# Reshaping a minibinder's interface with gamma-glutamylcyclotransferase

The binder covers a surface of Paludibaculum gamma-glutamylcyclotransferase built mainly from loops and parts of helices. Two tyrosines, a tryptophan and two phenylalanines lie there among glycines and acidic side chains.

Target sequence: MATFETEFLFVYGTLMSGVDNQWSLRLWRACGQPSEAKVPGRLYTLGGYPGMKDPLDGEAAWVHGQLAQLPDSPALLADLDAYEGDEFVRLRRTATLRDGRIVPVQVYMYQPEVDENQRIWSGRFTFAQ

Starting minibinder, 78 residues: QNTISEPELLDDEVLSERLREAVDEAGDNAADLREVIRQIRRLIKIADAQGTGPAKVALRIADRYKRRAERRLRRALQ

The binder's second helix supplies most of the contacts, meeting the target's Tyr49, Tyr83 and acidic stretch of Glu84, Asp86 and Glu87, while its third helix reaches target Asp20. All structures and binding outcomes here are computed, and none is measured. Each round alters the parent sequence, meaning the best design so far.

## Round 1: p.Ile46Phe

Binder Ile46, on helix 2, rests against target Gly47 and Tyr49. With phenylalanine in its place, predicted binding is much weaker, and no reliable bound arrangement emerges. The rigid ring may be too large for a spot so close to the target's loop.

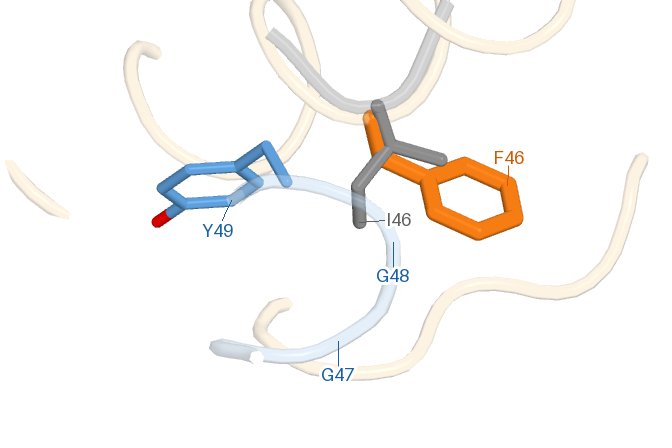
The p.Ile46Phe change, with the old side chain in gray, the new one in orange, and target Gly47, Gly48 and Tyr49 in blue. Each close-up shows one of several predicted models, with close polar atoms joined by dashes; some don't hold up in repeat predictions, and the text doesn't count them.

## Round 2: p.Asp48His

Histidine replaces binder Asp48, a helix 2 residue that touches target Thr14, Asn21 and Tyr83 and hydrogen-bonds to that tyrosine. The variant comes out far behind in the prediction. Its placement is too uncertain to read contacts from, but an imidazole ring plausibly crowds this polar niche.

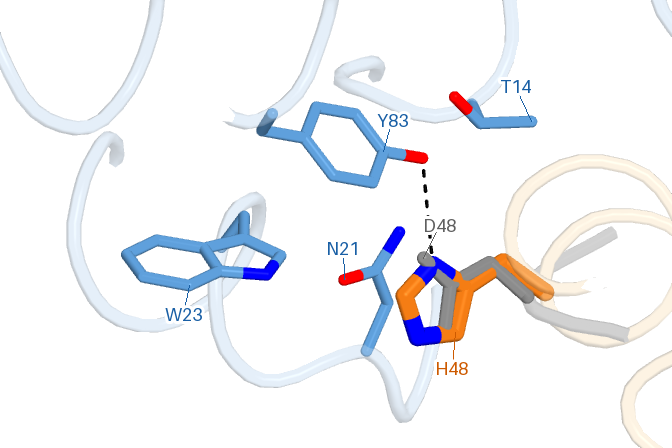
The p.Asp48His change among target Thr14, Asn21, Trp23 and Tyr83.

## Round 3: p.Ile46Met and p.Asp48Glu

Two binder side chains lengthen: Ile46, beside target Gly47 and Tyr49, and Asp48, beside target Thr14, Asn21 and Tyr83. The modelled interaction gets weaker.

Met46 keeps Gly47 but loses Tyr49. Glu48 keeps Asn21 and the hydrogen bond to Tyr83 but loses Thr14. The longer chains seem to fit less closely, although the cost cannot be divided between them.

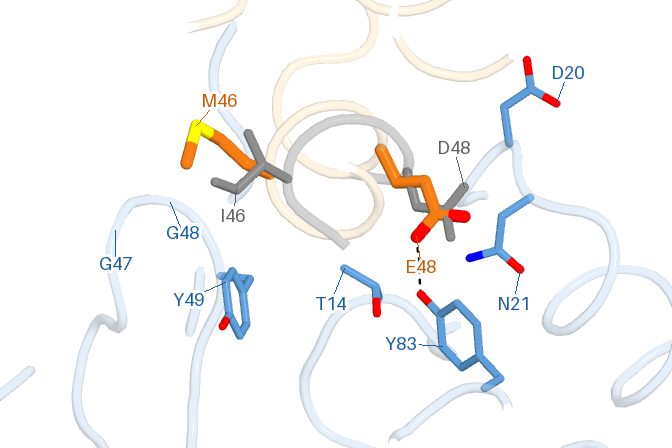
The p.Ile46Met and p.Asp48Glu changes with target Thr14, Asn21, Gly47, Tyr49 and Tyr83.

## Round 4: p.Lys56Leu

On helix 3, binder Lys56 forms a salt bridge with target Asp20. The predicted effect of putting leucine there is negative. Leu56 makes no lasting contact with the target, which suggests that lysine's reach and positive charge are what make this position useful.

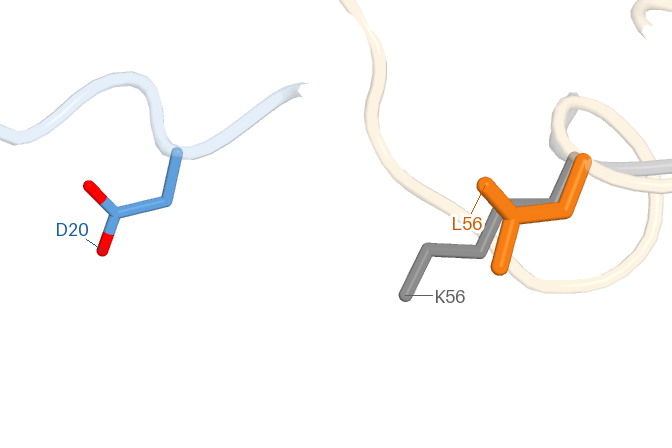
The p.Lys56Leu change and target Asp20.

## Round 5: p.Arg42Met and p.Lys45Arg

Both changes fall on helix 2. Binder Arg42 lies against target Tyr49 and pairs with Glu87. Binder Lys45 touches target Tyr49, Tyr83 and Glu84, holding the glutamate through both a salt bridge and a hydrogen bond to its backbone.

Predicted binding is far weaker, with no dependable pose. Methionine cannot keep the charge pair, and arginine's broad tip may not fit where lysine's does. Either could be responsible.

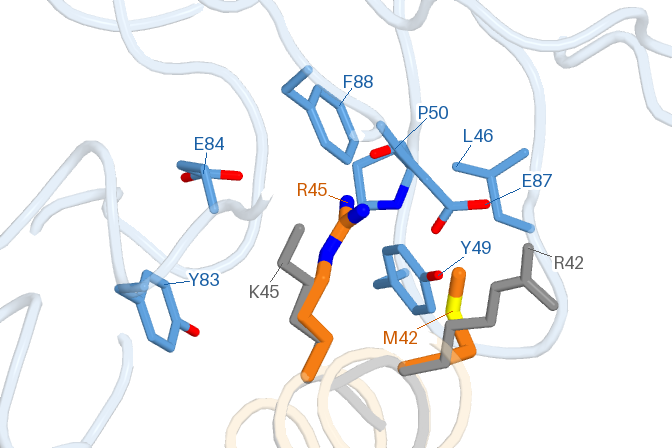
The p.Arg42Met and p.Lys45Arg changes overlaid on the parent pose, with target Tyr49, Tyr83, Glu84 and Glu87.

## Round 6: p.Lys45Met

Binder Lys45, which lies against the target's two tyrosines and bonds to Glu84, now changes alone. The modelled interaction gets much weaker, and the binder cannot be placed with confidence. Methionine offers a similar flexible chain without the charged amine, so the polar bonds to Glu84 probably matter greatly.

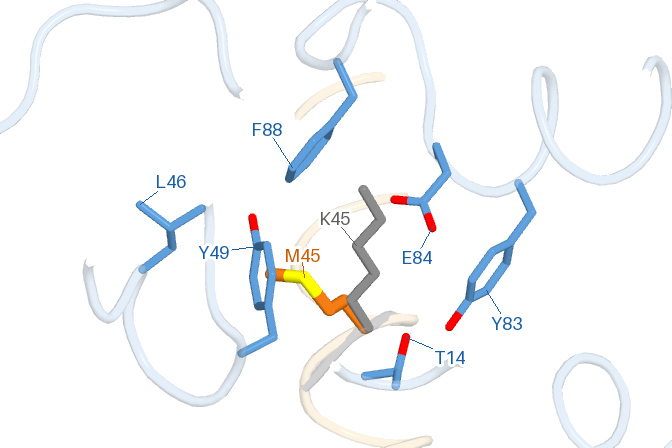
The p.Lys45Met change overlaid on the parent pose, with target Tyr49, Tyr83 and Glu84.

## Round 7: p.Asp48Lys

This change reverses the charge of binder Asp48, next to target Thr14, Asn21 and Tyr83. The predicted effect is strongly negative, leaving no trustworthy pose. Lysine may be too long to reproduce aspartate's hydrogen bond to Tyr83, though its charge could also contribute.

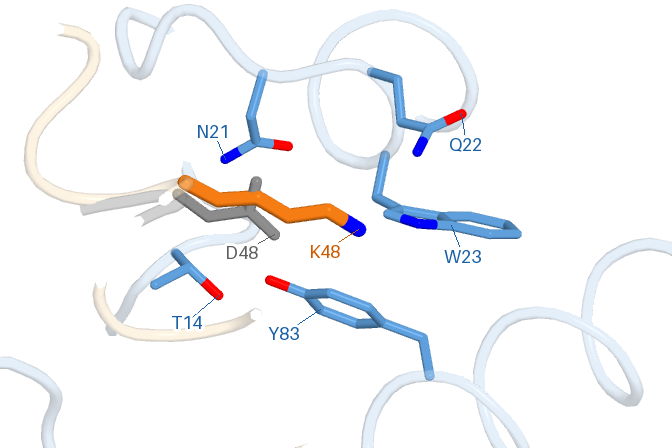
The p.Asp48Lys change overlaid on the parent pose, with target Thr14, Asn21 and Tyr83.

## Round 8: p.Arg41Ser and p.Asp48Asn

Binder Arg41, on helix 2, hydrogen-bonds to the backbone of target Ala82 and touches Gly85. It shrinks to serine, while binder Asp48, the partner of target Tyr83, becomes a neutral amide. Predicted binding is about the same, and the parent sequence stays.

Ser41 only grazes Gly85, and Asn48 keeps Asn21 and the Tyr83 hydrogen bond but not Thr14. Elsewhere on the binder, Ile44 now meets target Tyr83, Lys66 bonds to the Ala82 backbone, and Ile46 loses target Gly47. Gains and losses may roughly cancel.

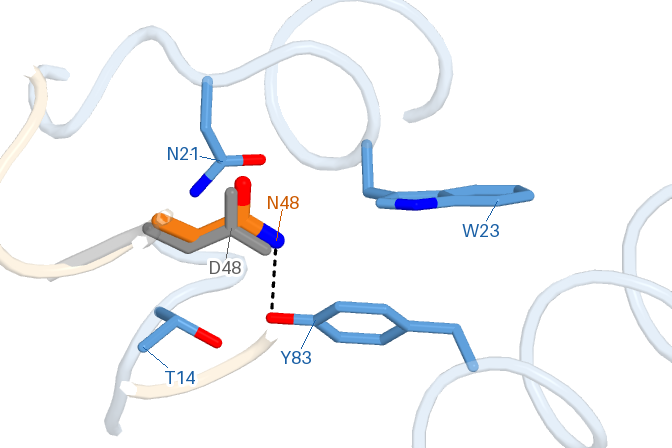
The p.Asp48Asn change among target Thr14, Asn21, Trp23 and Tyr83.

## Round 9: p.Asp48Glu and p.Lys56Met

Binder Asp48, bonded to target Tyr83, grows by one carbon, and binder Lys56, paired with target Asp20, becomes uncharged. The pair falls far behind in the prediction and has no well-defined pose. A poorer fit at position 48 may compound the missing salt bridge, in line with rounds 3 and 4.

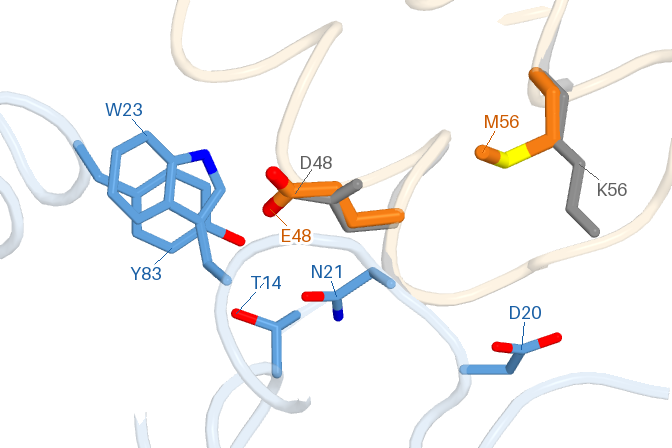
The p.Asp48Glu and p.Lys56Met changes overlaid on the parent pose, with target Asp20, Asn21 and Tyr83.

## Round 10: p.Arg38Trp and p.Arg41Tyr

Aromatic rings replace two arginines on binder helix 2. Arg38 forms a salt bridge with target Asp86 and touches Glu87, while Arg41 contacts target Ala82 and Gly85. Predicted binding is much weaker, and the bound arrangement is uncertain. Bulky neutral rings probably suit this acidic stretch poorly, but neither change is tested alone.

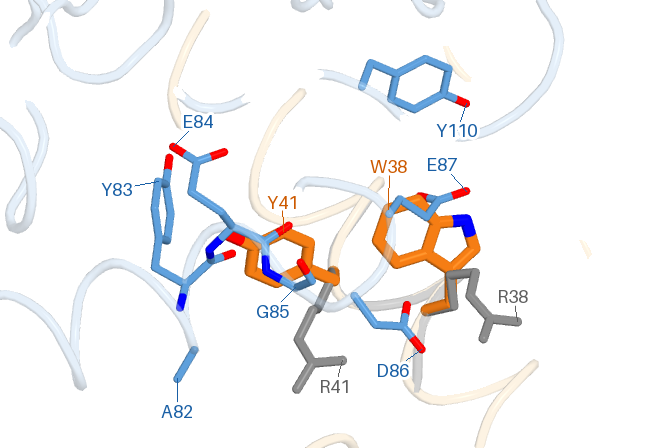
The p.Arg38Trp and p.Arg41Tyr changes overlaid on the parent pose, with target Ala82, Gly85, Asp86 and Glu87.

## Round 11: p.Asp48Thr

Threonine takes the place of binder Asp48 against target Thr14, Asn21 and Tyr83. The modelled interaction gets weaker. Thr48 still touches Thr14 and Asn21 but loses Tyr83, hydrogen bond included. Its hydroxyl likely sits too near the binder's backbone to reach the tyrosine.

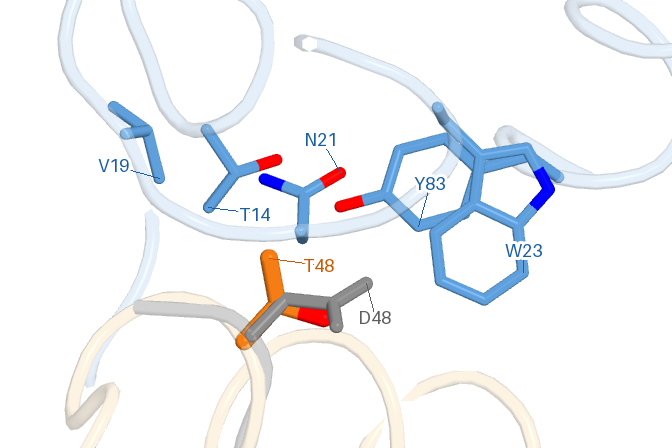
The p.Asp48Thr change with target Thr14, Asn21, Trp23 and Tyr83.

## Round 12: p.Asp48Asn and p.Leu59Ala

Binder Asp48, in its niche by target Thr14, Asn21 and Tyr83, becomes asparagine. Binder Leu59, on helix 3 and without a stable target contact, becomes alanine. The variant comes out ahead in the prediction and becomes the parent sequence.

Asn48 touches Thr14, Asn21 and now target Trp23, and still hydrogen-bonds to Tyr83. Binder Arg41 also gains contact with Tyr83, while Ala59 stays off the target. Asparagine preserves aspartate's size and can donate hydrogen bonds as well as accept them, which may suit the niche, but neither change can take sole credit.

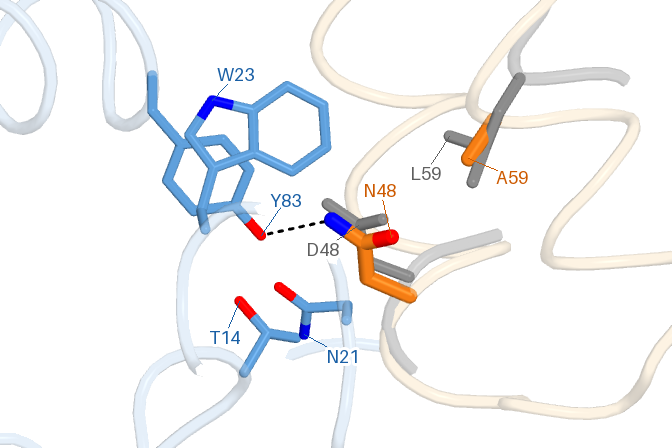
The p.Asp48Asn and p.Leu59Ala changes with target Thr14, Asn21, Trp23 and Tyr83.

## Round 13: p.Asp63Asn

The same acid-to-amide swap is made at binder Asp63, which leans on target Trp23 from helix 3. The predicted effect is large and negative, and no convincing pose remains. Since the size hardly changes, the carboxylate itself seems important, perhaps for facing Trp23 or for steadying nearby basic residues of the binder.

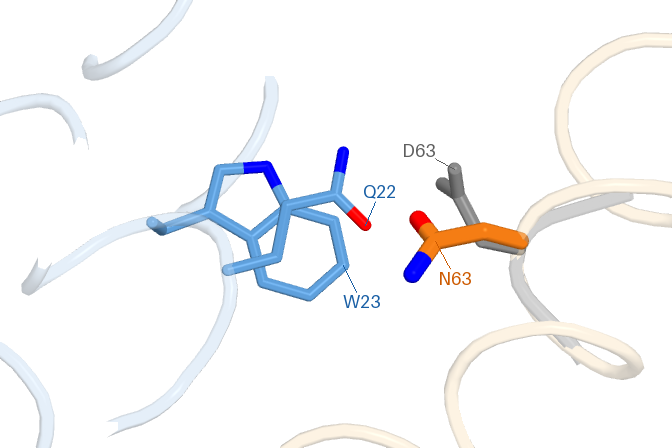
The p.Asp63Asn change overlaid on the parent pose, with target Gln22 and Trp23.

## Round 14: p.Asp63Glu

Binder Asp63, against target Trp23, keeps its charge and gains a carbon. Predicted binding is stronger, and the change joins the parent sequence. Glu63 hydrogen-bonds to Trp23, probably because the extra length brings its carboxylate within reach of the indole NH.

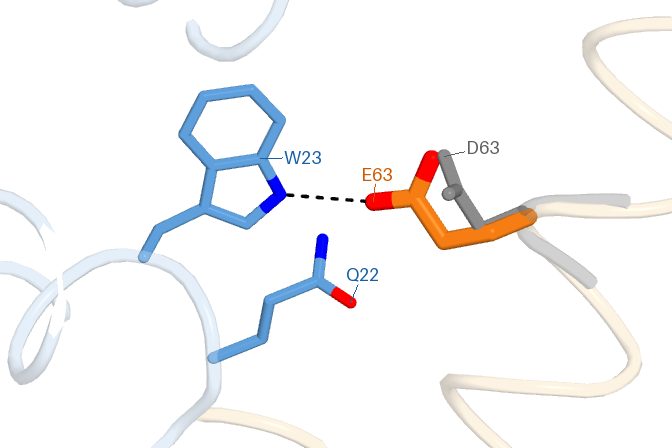
The p.Asp63Glu change beside target Gln22 and Trp23.

## Round 15: p.Arg41His

In the current parent sequence, binder Arg41 bonds to the backbone of target Ala82 and lies against Tyr83 and Gly85. With histidine there, the modelled interaction gets far weaker.

His41 retains only Gly85, apparently lacking the reach for the rest. Binder Arg42 gains hydrogen bonds to target Tyr49 and the backbone of target Leu46, which evidently do not compensate.

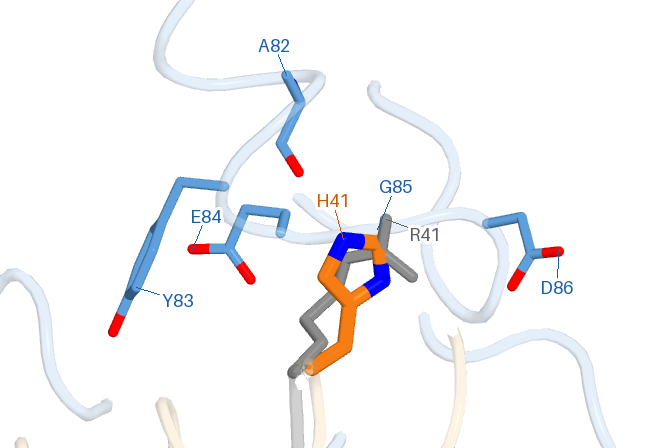
The p.Arg41His change with target Ala82, Tyr83 and Gly85.

## Round 16: p.Arg41Lys

Lysine preserves the positive charge of binder Arg41 beside target Ala82, Tyr83 and Gly85. The variant comes out far behind in the prediction. Lys41 keeps the Ala82 hydrogen bond but loses Tyr83 and Gly85. Arginine's flat guanidinium group may provide packing that lysine cannot, although the contacts hardly explain so large a drop.

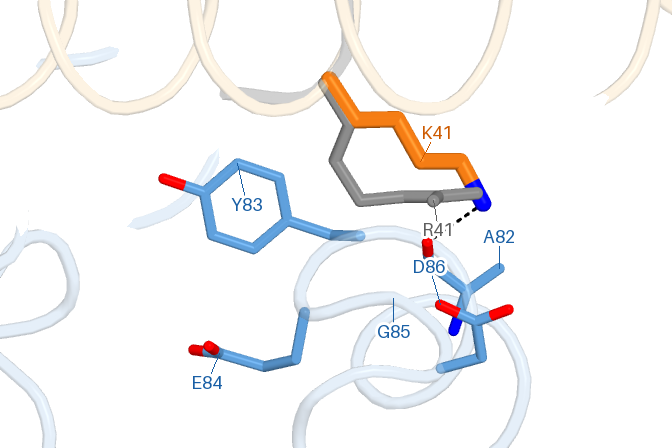
The p.Arg41Lys change along target Ala82 to Asp86.

## Round 17: p.Arg38Ala and p.Arg41Gln

Binder Arg38, which contacts target Asp86 and Glu87, is cut back to alanine. Binder Arg41, on target Ala82, Tyr83 and Gly85, becomes glutamine. Predicted binding is weaker.

Ala38 has no persistent partner. Gln41 touches Tyr83 and bonds to its backbone, while binder Lys66 takes over the Ala82 backbone. The lost Asp86 salt bridge is a plausible cause, but this round does not isolate it.

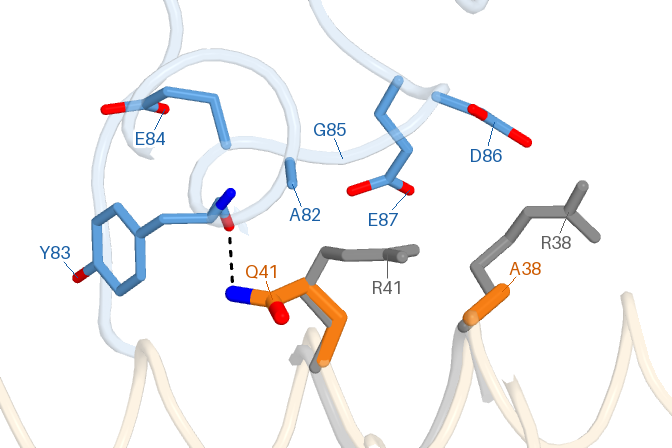
The p.Arg38Ala and p.Arg41Gln changes with target Ala82, Tyr83, Asp86 and Glu87.

## Round 18: p.Arg41Gly

Glycine removes the side chain with which binder Arg41 reaches target Ala82, Tyr83 and Gly85. The predicted effect is positive, and the change is carried forward.

Gly41 has no regular contact with the target, but binder Ile44 settles against Tyr83 and binder Lys66 hydrogen-bonds to the Ala82 backbone. Both contacts also appear with serine in round 8. A very small residue may make room for these neighbors, whereas histidine, lysine and glutamine give up some of arginine's contacts without bringing Ile44 in.

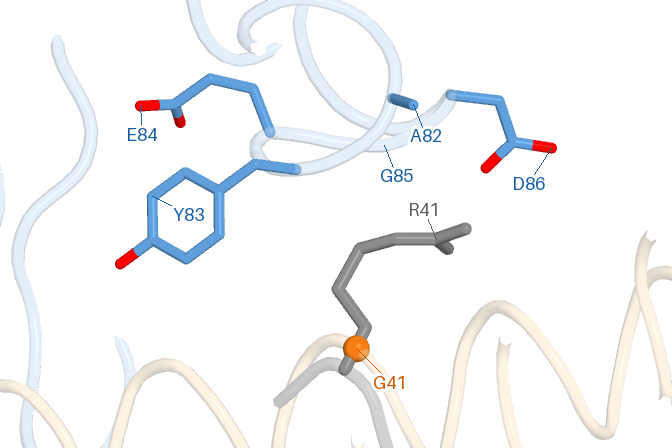
The p.Arg41Gly change with target Ala82, Tyr83 and Gly85.

## Round 19: p.Lys45Trp

Tryptophan replaces binder Lys45, which lies against target Tyr49 and Tyr83 and bonds to Glu84. The modelled interaction gets much weaker, with no reliable placement, so the parent sequence stands. As with methionine, the salt bridge is no longer possible, and the large indole probably adds crowding.

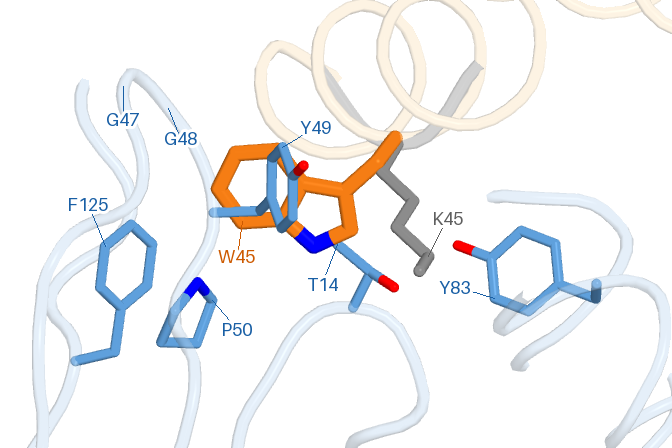
The p.Lys45Trp change overlaid on the parent pose, with target Thr14, Tyr49 and Tyr83.

## The resulting design

The best design comes from round 18 and carries p.Arg41Gly, p.Asp48Asn, p.Leu59Ala and p.Asp63Glu. It comes out far ahead of the starting design in the prediction, and its interface is modelled with confidence.

Final sequence: QNTISEPELLDDEVLSERLREAVDEAGDNAADLREVIRQIGRLIKIANAQGTGPAKVAARIAERYKRRAERRLRRALQ

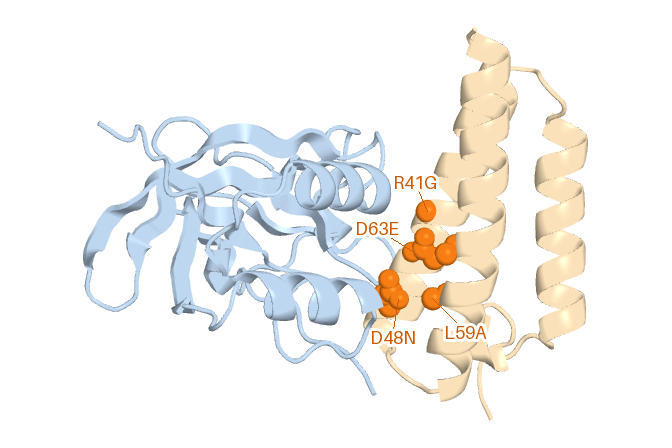
The whole final complex, with the target in pale blue, the binder in pale orange and the side chains that differ from the start as orange spheres.

## What this target wants from a binder

The predictions favor a helix that presents positive charges to the target's acidic stretch. Binder Lys45 is central, lying against target Tyr49 and Tyr83 while bonding to Glu84. Binder Arg38 and Arg42 pair with target Asp86 and Glu87, though the evidence for keeping them comes only from combined changes. Modest hydrophobic side chains fill out this face, with binder Ile44 on target Tyr83, Ile46 on Tyr49 and Ala49 on Phe127.

At binder position 48, the favored side chain is compact, polar and able to hydrogen-bond to target Tyr83, with asparagine doing best in company with Ala59. On helix 3, the predictions favor Lys56 opposite target Asp20 and Glu63 opposite target Trp23. Binder position 41 does best as glycine, leaving the target's Ala82 backbone to binder Lys66.

The predictions disfavor hydrophobic replacements for binder Lys45 or Lys56, phenylalanine at 46, histidine, lysine or threonine at 48, asparagine at 63, and histidine or lysine at 41.